How does a small protein take hold of a surface that mixes oily side chains with exposed polar backbone? The side chains favor burial, while every amide that loses its water needs a new partner. That was the problem posed by the large ribosomal subunit protein mL45 from Acetobacteraceae. All the structures and outcomes here were predicted by a model, and none was measured.

Here is the target: MRTIDRNFDPQHFLNGAEAAFRMIVGAFAAGDRTVLRPLLSDDTYRSFESAITGRETAEETQRSEIRSIEGLTIEDAALSGTMAAITLRIVSDQVAETLGRDGRPVAGADAVAELTDIWTFERDLAQPDPAWRLSAARSG

And here is the starting minibinder, 80 residues long: SRVVVEVDGLDGDADEVRSGEAPDLEDAFEQIAAENPRLRPLDSLTVRGRAAGEPAEILLVLARDPDGRNWLFLFELVPQ

A model of the two together, with the target as the first chain:
């Protein structure tokens, strides 16, 4: 049996989380509820959907581009009953802007900004569904 | 500083996830072997976290089966 590897690299089991991050950021910017629904918990989906509806009511559109993901690390983990949760610290370089009804920027810039996102993914280990869902998201 | 992260859905995803309690890493490895004796533990990490809402140490163990699937084990460390 190999001894504990002090160089444990969480990136090996977090590659799916990176794909989910890219998918959720893109779908949120596009207002794509169909892509978002299965990736988010009910409460998180309600929050994201509400923000999308508000943008549509204001006749705004959003454009987002992830230029690079600079870091993806495990910050916390939790077990409660059959629920497992992993909290990630995600550092990325993004360009995002909001366009108004005339197609001109109302918020954001063309410059790349470094963003830190603290995201929690949850899975109910008692359910046959193997999916991890985003259950909490905040800025770092 | 720039970190390059490669996306590999076949190598980095956890295909199977299990949870449990263990007093230490050796006991955790015994439980992993009981689940599937063909699993090869690759890495482990202990993080501060929560169990049943209380502060706890959570041991994460990455293991791989002979088919190349990744298994993630989460153990609450419970001293005995």
């Amino acid at each position: 049996m190999r001894t504990i590897d002090r160089n444990f690299d969480p990136q090996h089991f977090l590659n799916g989380a990176e794909a989910a991050f890219r998918m959720i950021v893109g779908a949120f910017a596009a207002g794509d509820r169909t892509v978002l629904r299965p990736l988010l918990s009910d409460d998180t989906y309600r929050s994201f959907e509400s923000a999308i509806t508000g943008r549509e009511t204001a006749e705004e559109t959003q454009r987002s581009e992830i230029r690079s993901i600079e870091g993806l690390t495990i910050e916390d983990a939790a077990l409660s009953g059959t629920m497992a949760a992993i909290t990630l610290r995600i550092v990325s370089d993004q360009v995002a802007e909001t366009l108004g009804r005339d197609g001109r920027p109302v918020a954001g810039a063309d410059a790349v900004a470094e963003l830190t996102d603290i995201w929690t993914f949850e899975r109910d280990l008692a359910q046959p569904d193997p999916a991890w869902r985003l259950s909490a998201a905040r800025s770092g | 500083s720039r970190v390059v992260v490669e996306v590999d859905g076949l190598d980095g995803d956890a295909d199977e996830v299990r949870s449990g309690e263990a007093p230490d890493l050796e006991d955790a490895f015994e439980q992993i072997a009981a689940e599937n004796p063909r699993l090869r533990p690759l890495d482990s990490l202990t993080v501060r976290g929560r169990a049943a809402g209380e502060p706890a140490e959570i041991l994460l163990v990455l293991a791989r089966d002979p088919d190349g699937r990744n298994w993630l084990f989460l153990f609450e460390l419970v001293p005995q």

Each mutant was made from the best design so far, which we will call the reference, and was compared with it.

We begin with D8Y, in a binder loop, which ranked worse. The aspartate had only grazed the target's N15, and the tyrosine mutant could not be placed reliably. So faint a contact did not explain the loss.

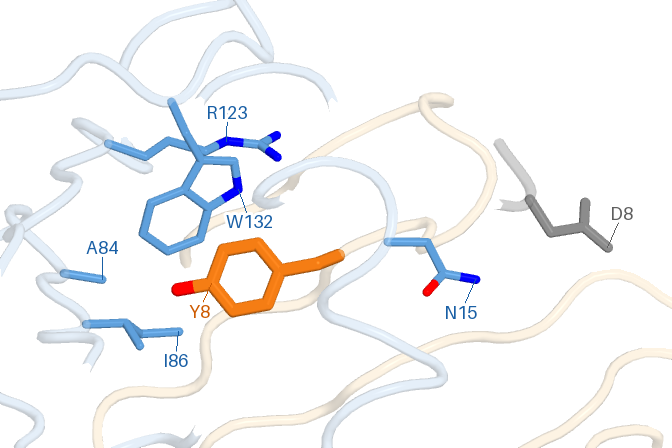
D8Y laid onto the earlier design's pose, with the old side chain gray, the new one orange, and target residues including N15 and W132 blue. The close-ups each come from a single predicted structure, whose polar contacts are dashed; the description keeps to bonds found in a majority of the models.

F75I, in the binder's fourth strand, was predicted to be deleterious. The phenylalanine had scarcely reached the target's L79, and no dependable complex emerged with isoleucine. Perhaps the ring mattered more to the binder's own fold.

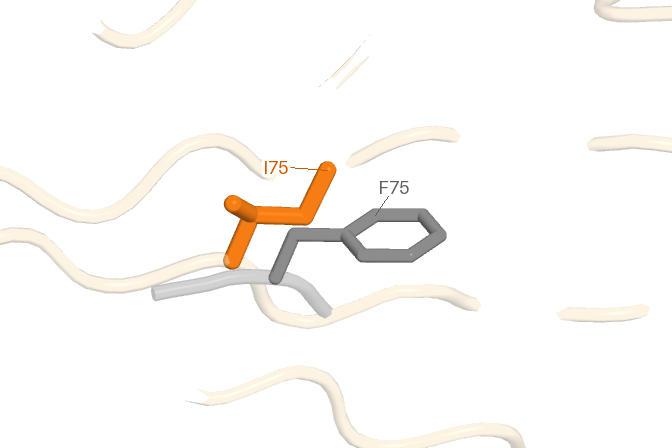
F75I, with no target residue near enough to be drawn.

With the loop mutation A52D, predicted affinity rose, and this mutant became the reference. Alanine had made a backbone hydrogen bond with the target's L79. Aspartate kept it and added a bond to the backbone of the target's G81. The binder shifted, its L25 and L45 losing contact with the target's I4 and F8, respectively. A short carboxylate suits an exposed loop amide, which may have outweighed those losses.

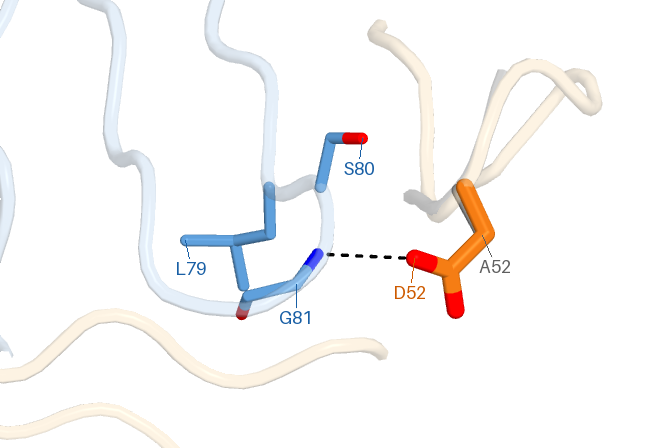
A52D beside target residues L79, S80 and G81.

L72K, in the fourth strand, was predicted to destabilize the complex severely. Leucine had rested against the target's W132, whereas lysine left the binding arrangement uncertain. The position probably needed a nonpolar side chain that fitted the space.

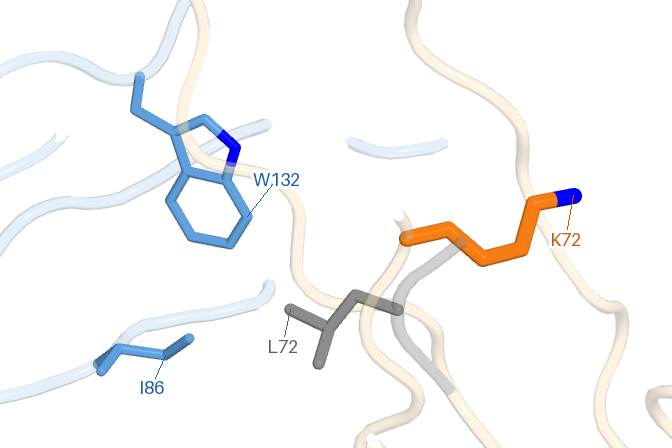
L72K laid onto the earlier design's pose, with target residues I86 and W132.

I58V, in the third strand, was predicted to be neutral and was not kept. Although the binder moved, valine covered the target's A77 as isoleucine had. Apparently the extra carbon was dispensable.

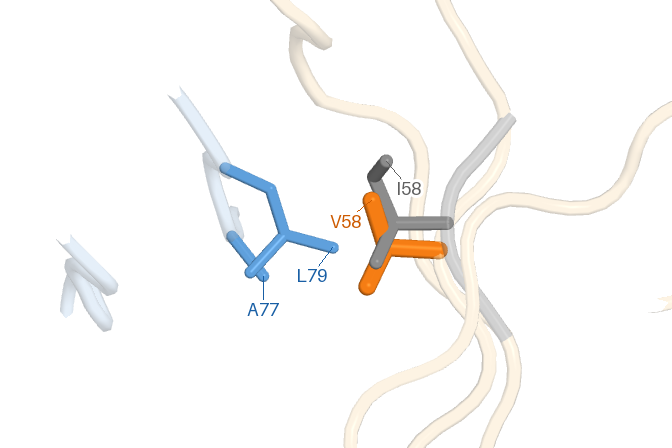
I58V with target residues A77 and L79.

In the first strand, S19F ranked far worse. Serine had lain against the target's L79, and with phenylalanine the model found no convincing placement. A ring beside a leucine sounds attractive, but there may have been room only for something small.

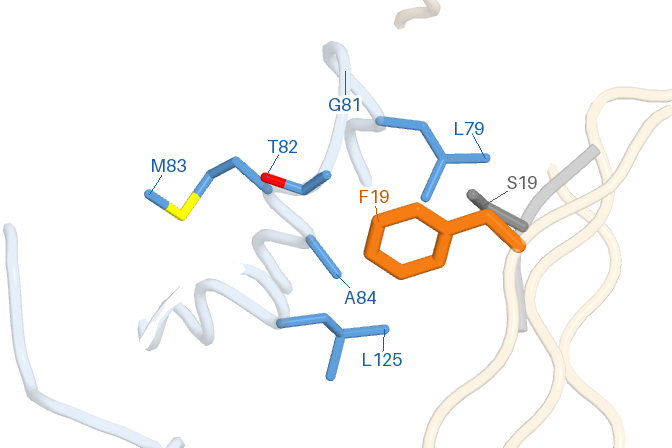
S19F with target residues including L79, A84 and L125.

Predicted affinity fell sharply with L60D. This third-strand leucine had met the target's I86, and the mutant gave no trustworthy complex. The likely cost was stripping water from a carboxylate and offering it only hydrocarbon in return.

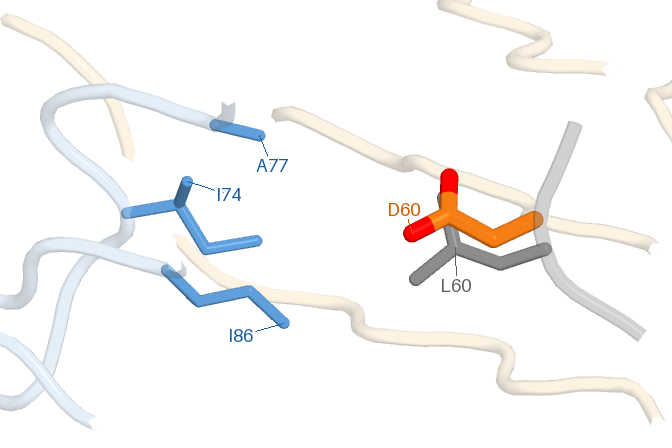
L60D with target residues I74, A77 and I86.

The L72W mutant was predicted to bind much more weakly. Where leucine had touched the target's W132, tryptophan yielded no reliable arrangement. Taken together with lysine, this suggested that hydrophobicity alone was insufficient, and that leucine's size and shape mattered too.

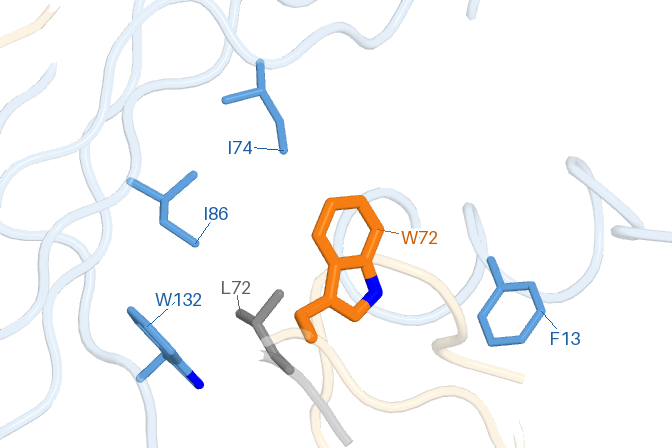
L72W laid onto the earlier design's pose, with target residues F13, I74, I86 and W132.

L42V, in the second strand, was predicted to be strongly deleterious. Leucine had merely brushed the target's F8, yet the valine mutant could not be positioned with confidence. The contacts left this large effect unexplained.

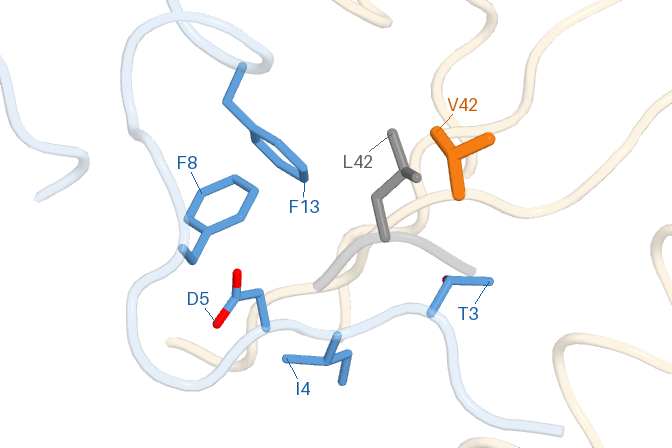
L42V with target residues including I4, F8 and F13.

R40E, a charge reversal in the same strand, ranked about level, so the reference stayed. Arginine had formed a salt bridge with the target's D5, while glutamate found no lasting partner. The binder also shifted, and its L62 left the target's F13. The bridge was presumably worth little, as is common when water competes for both charges.

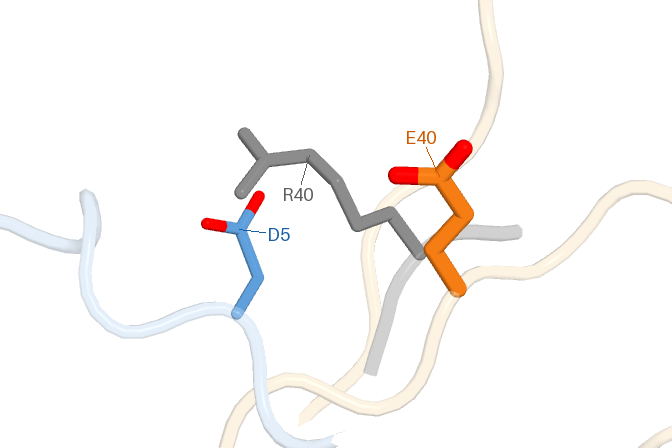
R40E with target residue D5.

R48P, also in the second strand, was predicted to stabilize the complex, making A52D+R48P the reference. Arginine had only skimmed the target's E75, D76 and A77. With proline the binder repositioned, and this residue made a backbone hydrogen bond with A77. Proline has no amide hydrogen, so it must have been the acceptor, through its carbonyl. Its ring may have held the backbone in a shape suited to pairing with the target's strand.

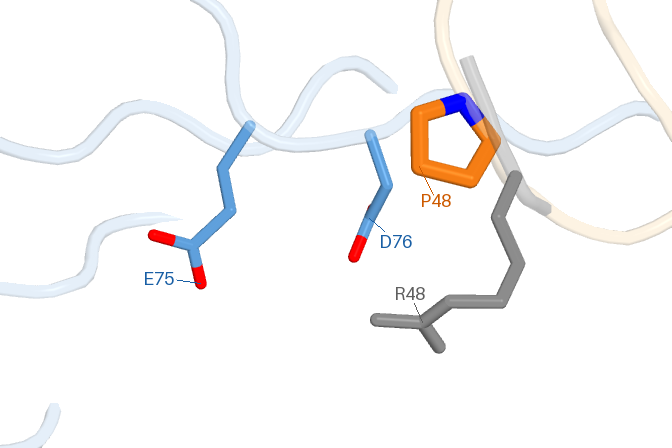
R48P with target residues E75 and D76.

I58L ranked far worse. In this reference, isoleucine had contacted the target's A77 and L79, but its isomer produced no well-defined complex. Since valine had been tolerated earlier, branching at the beta carbon, right beside the backbone, seemed more important than volume.

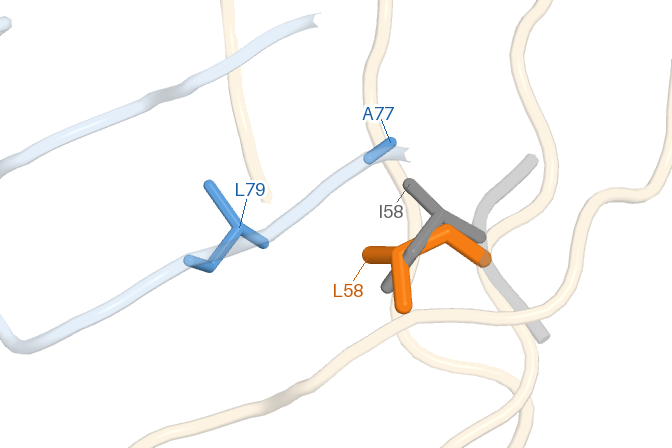
I58L with target residues A77 and L79.

V47F brought a large fall in predicted affinity. This second-strand valine had sat against the target's I74, D76 and A77, while phenylalanine met E75 and D76 in a shifted complex. The binder's L45 traded the target's I74 for D5, its F29 left the target's I4, and its P48 lost the bond to A77. The bulky ring probably pushed the paired strands out of alignment.

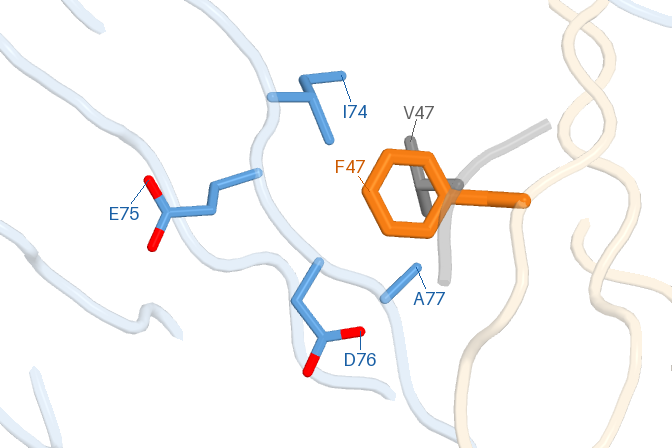
V47F with target residues I74, E75, D76 and A77.

The I58F mutant was predicted to bind more weakly. Phenylalanine retained isoleucine's contacts with the target's A77 and L79 and added A78, while the binder's F29 came away from the target's I4. Touching more of the strand did not help. The penalty was milder than leucine's, but again fitted a preference for beta branching.

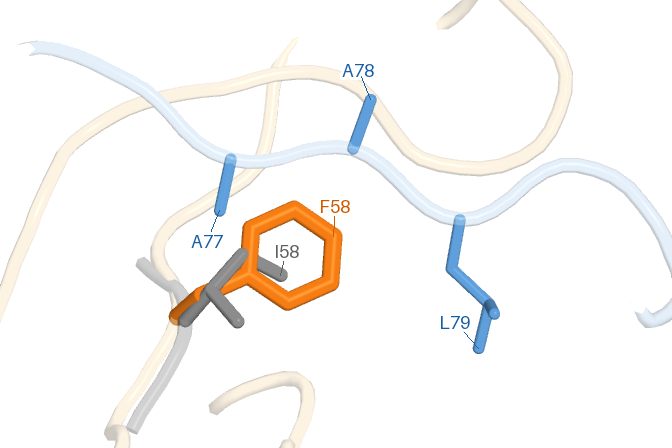
I58F with target residues A77, A78 and L79.

L62E, in the third strand, was predicted to be beneficial and joined the reference. Leucine had leaned on the target's F13. Glutamate instead lay against the target's P10 and H12 and hydrogen-bonded to the backbone of Q11, H12 and F13. Those residues begin a helix, where amide hydrogens lack their usual partners, so the carboxylate probably served as a cap. As the binder resettled, its V7 reached the target's A19, its L10 reached F13, and its S44 paired with the backbone of the target's F8.

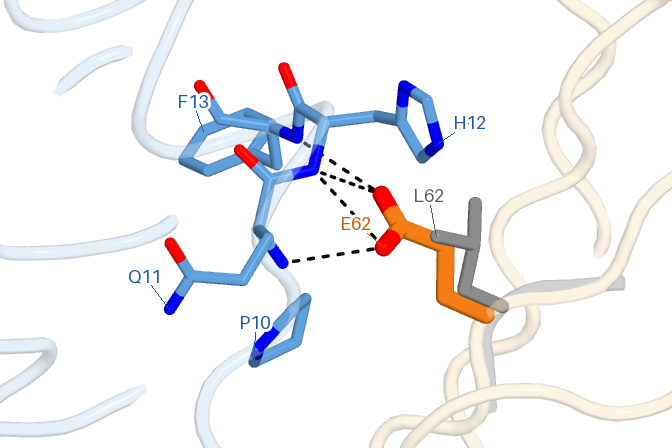
L62E with target residues P10, Q11, H12 and F13.

V47Q left predicted affinity essentially unchanged and was not carried forward. Glutamine kept valine's contacts with the target's D76 and A77, added I74, and bonded to the backbone of E75. The binder's D43 gained a salt bridge with the target's R2, and its S44 a backbone bond with the target's D5. However, the binder's V7 left the target's A19, and its P48 lost the bond to A77. Gains and losses seemingly cancelled, with a flexible chain accommodated where a ring had not been.

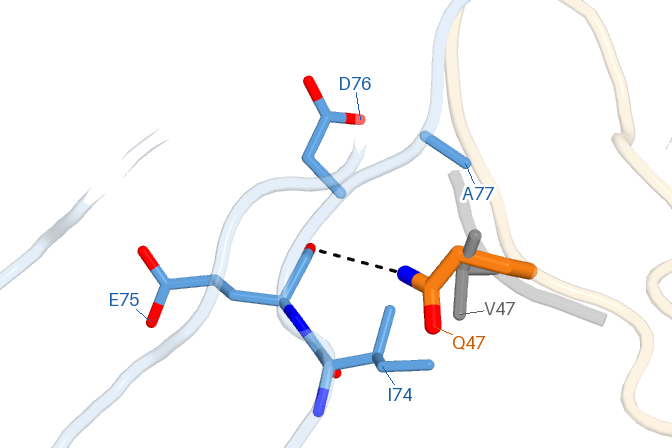
V47Q with target residues I74, E75, D76 and A77.

L45F, in the second strand, ranked worse. Leucine had touched the target's D9, P10 and I74, whereas phenylalanine touched F8 and I74. The binder's S44 lost its backbone bond with F8, and its V7 and L60 parted from the target's A19 and I86, respectively. Making room for the ring may have loosened the fit elsewhere.

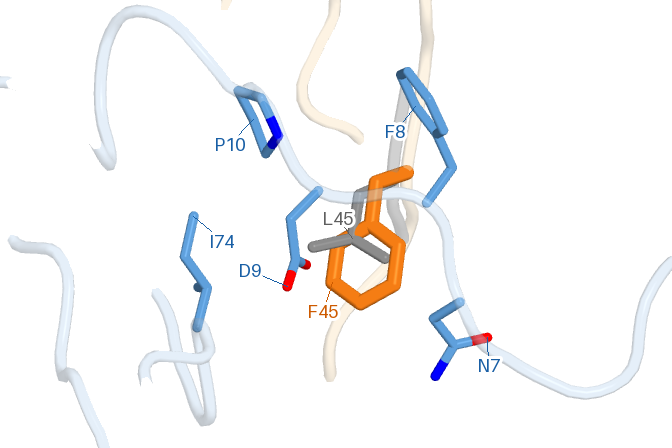
L45F with target residues including F8, P10 and I74.

The best design overall was therefore A52D+R48P+L62E, which ranked far better than the start and had a confidently predicted interface.

Here is its sequence: SRVVVEVDGLDGDADEVRSGEAPDLEDAFEQIAAENPRLRPLDSLTVPGRADGEPAEILLVEARDPDGRNWLFLFELVPQ

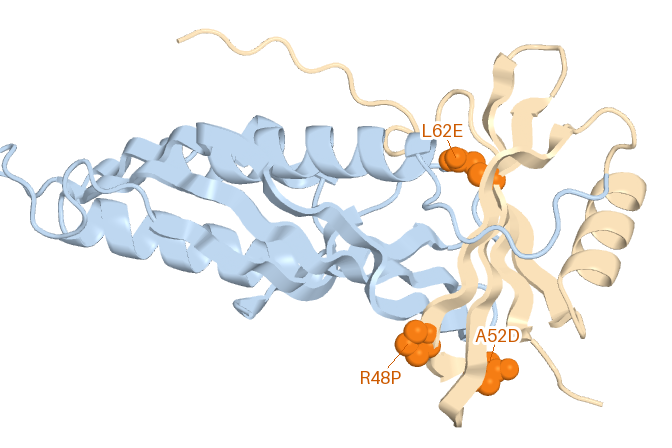
The whole final complex, with the target pale blue, the binder pale orange, and side chains that differ from the start as orange spheres.

So what did this target want? The predictions favored a binder that satisfied its exposed backbone. The binder's P48, R50 and D52 paired with the target's strand at A77 and L79, and the binder's S44 paired with the target's F8. Carboxylates were favored where they could reach backbone amides: aspartate at binder position 52 for the target's G81, and glutamate at 62 for the start of the target's helix.

Around those bonds, the predictions favored closely fitting side chains of modest size. On the binder, that meant leucine at 45, 60 and 72, which in the final complex faced the target's I74, I86 and F13, respectively. It also meant a beta-branched residue at 58, valine or glutamine at 47, a small serine at 19 and, for less clear reasons, keeping D8, L42 and F75. The things to avoid were charge at binder positions 60 and 72, altered branching at 42 and 58, and new aromatic rings, which lowered predicted affinity wherever they were tried.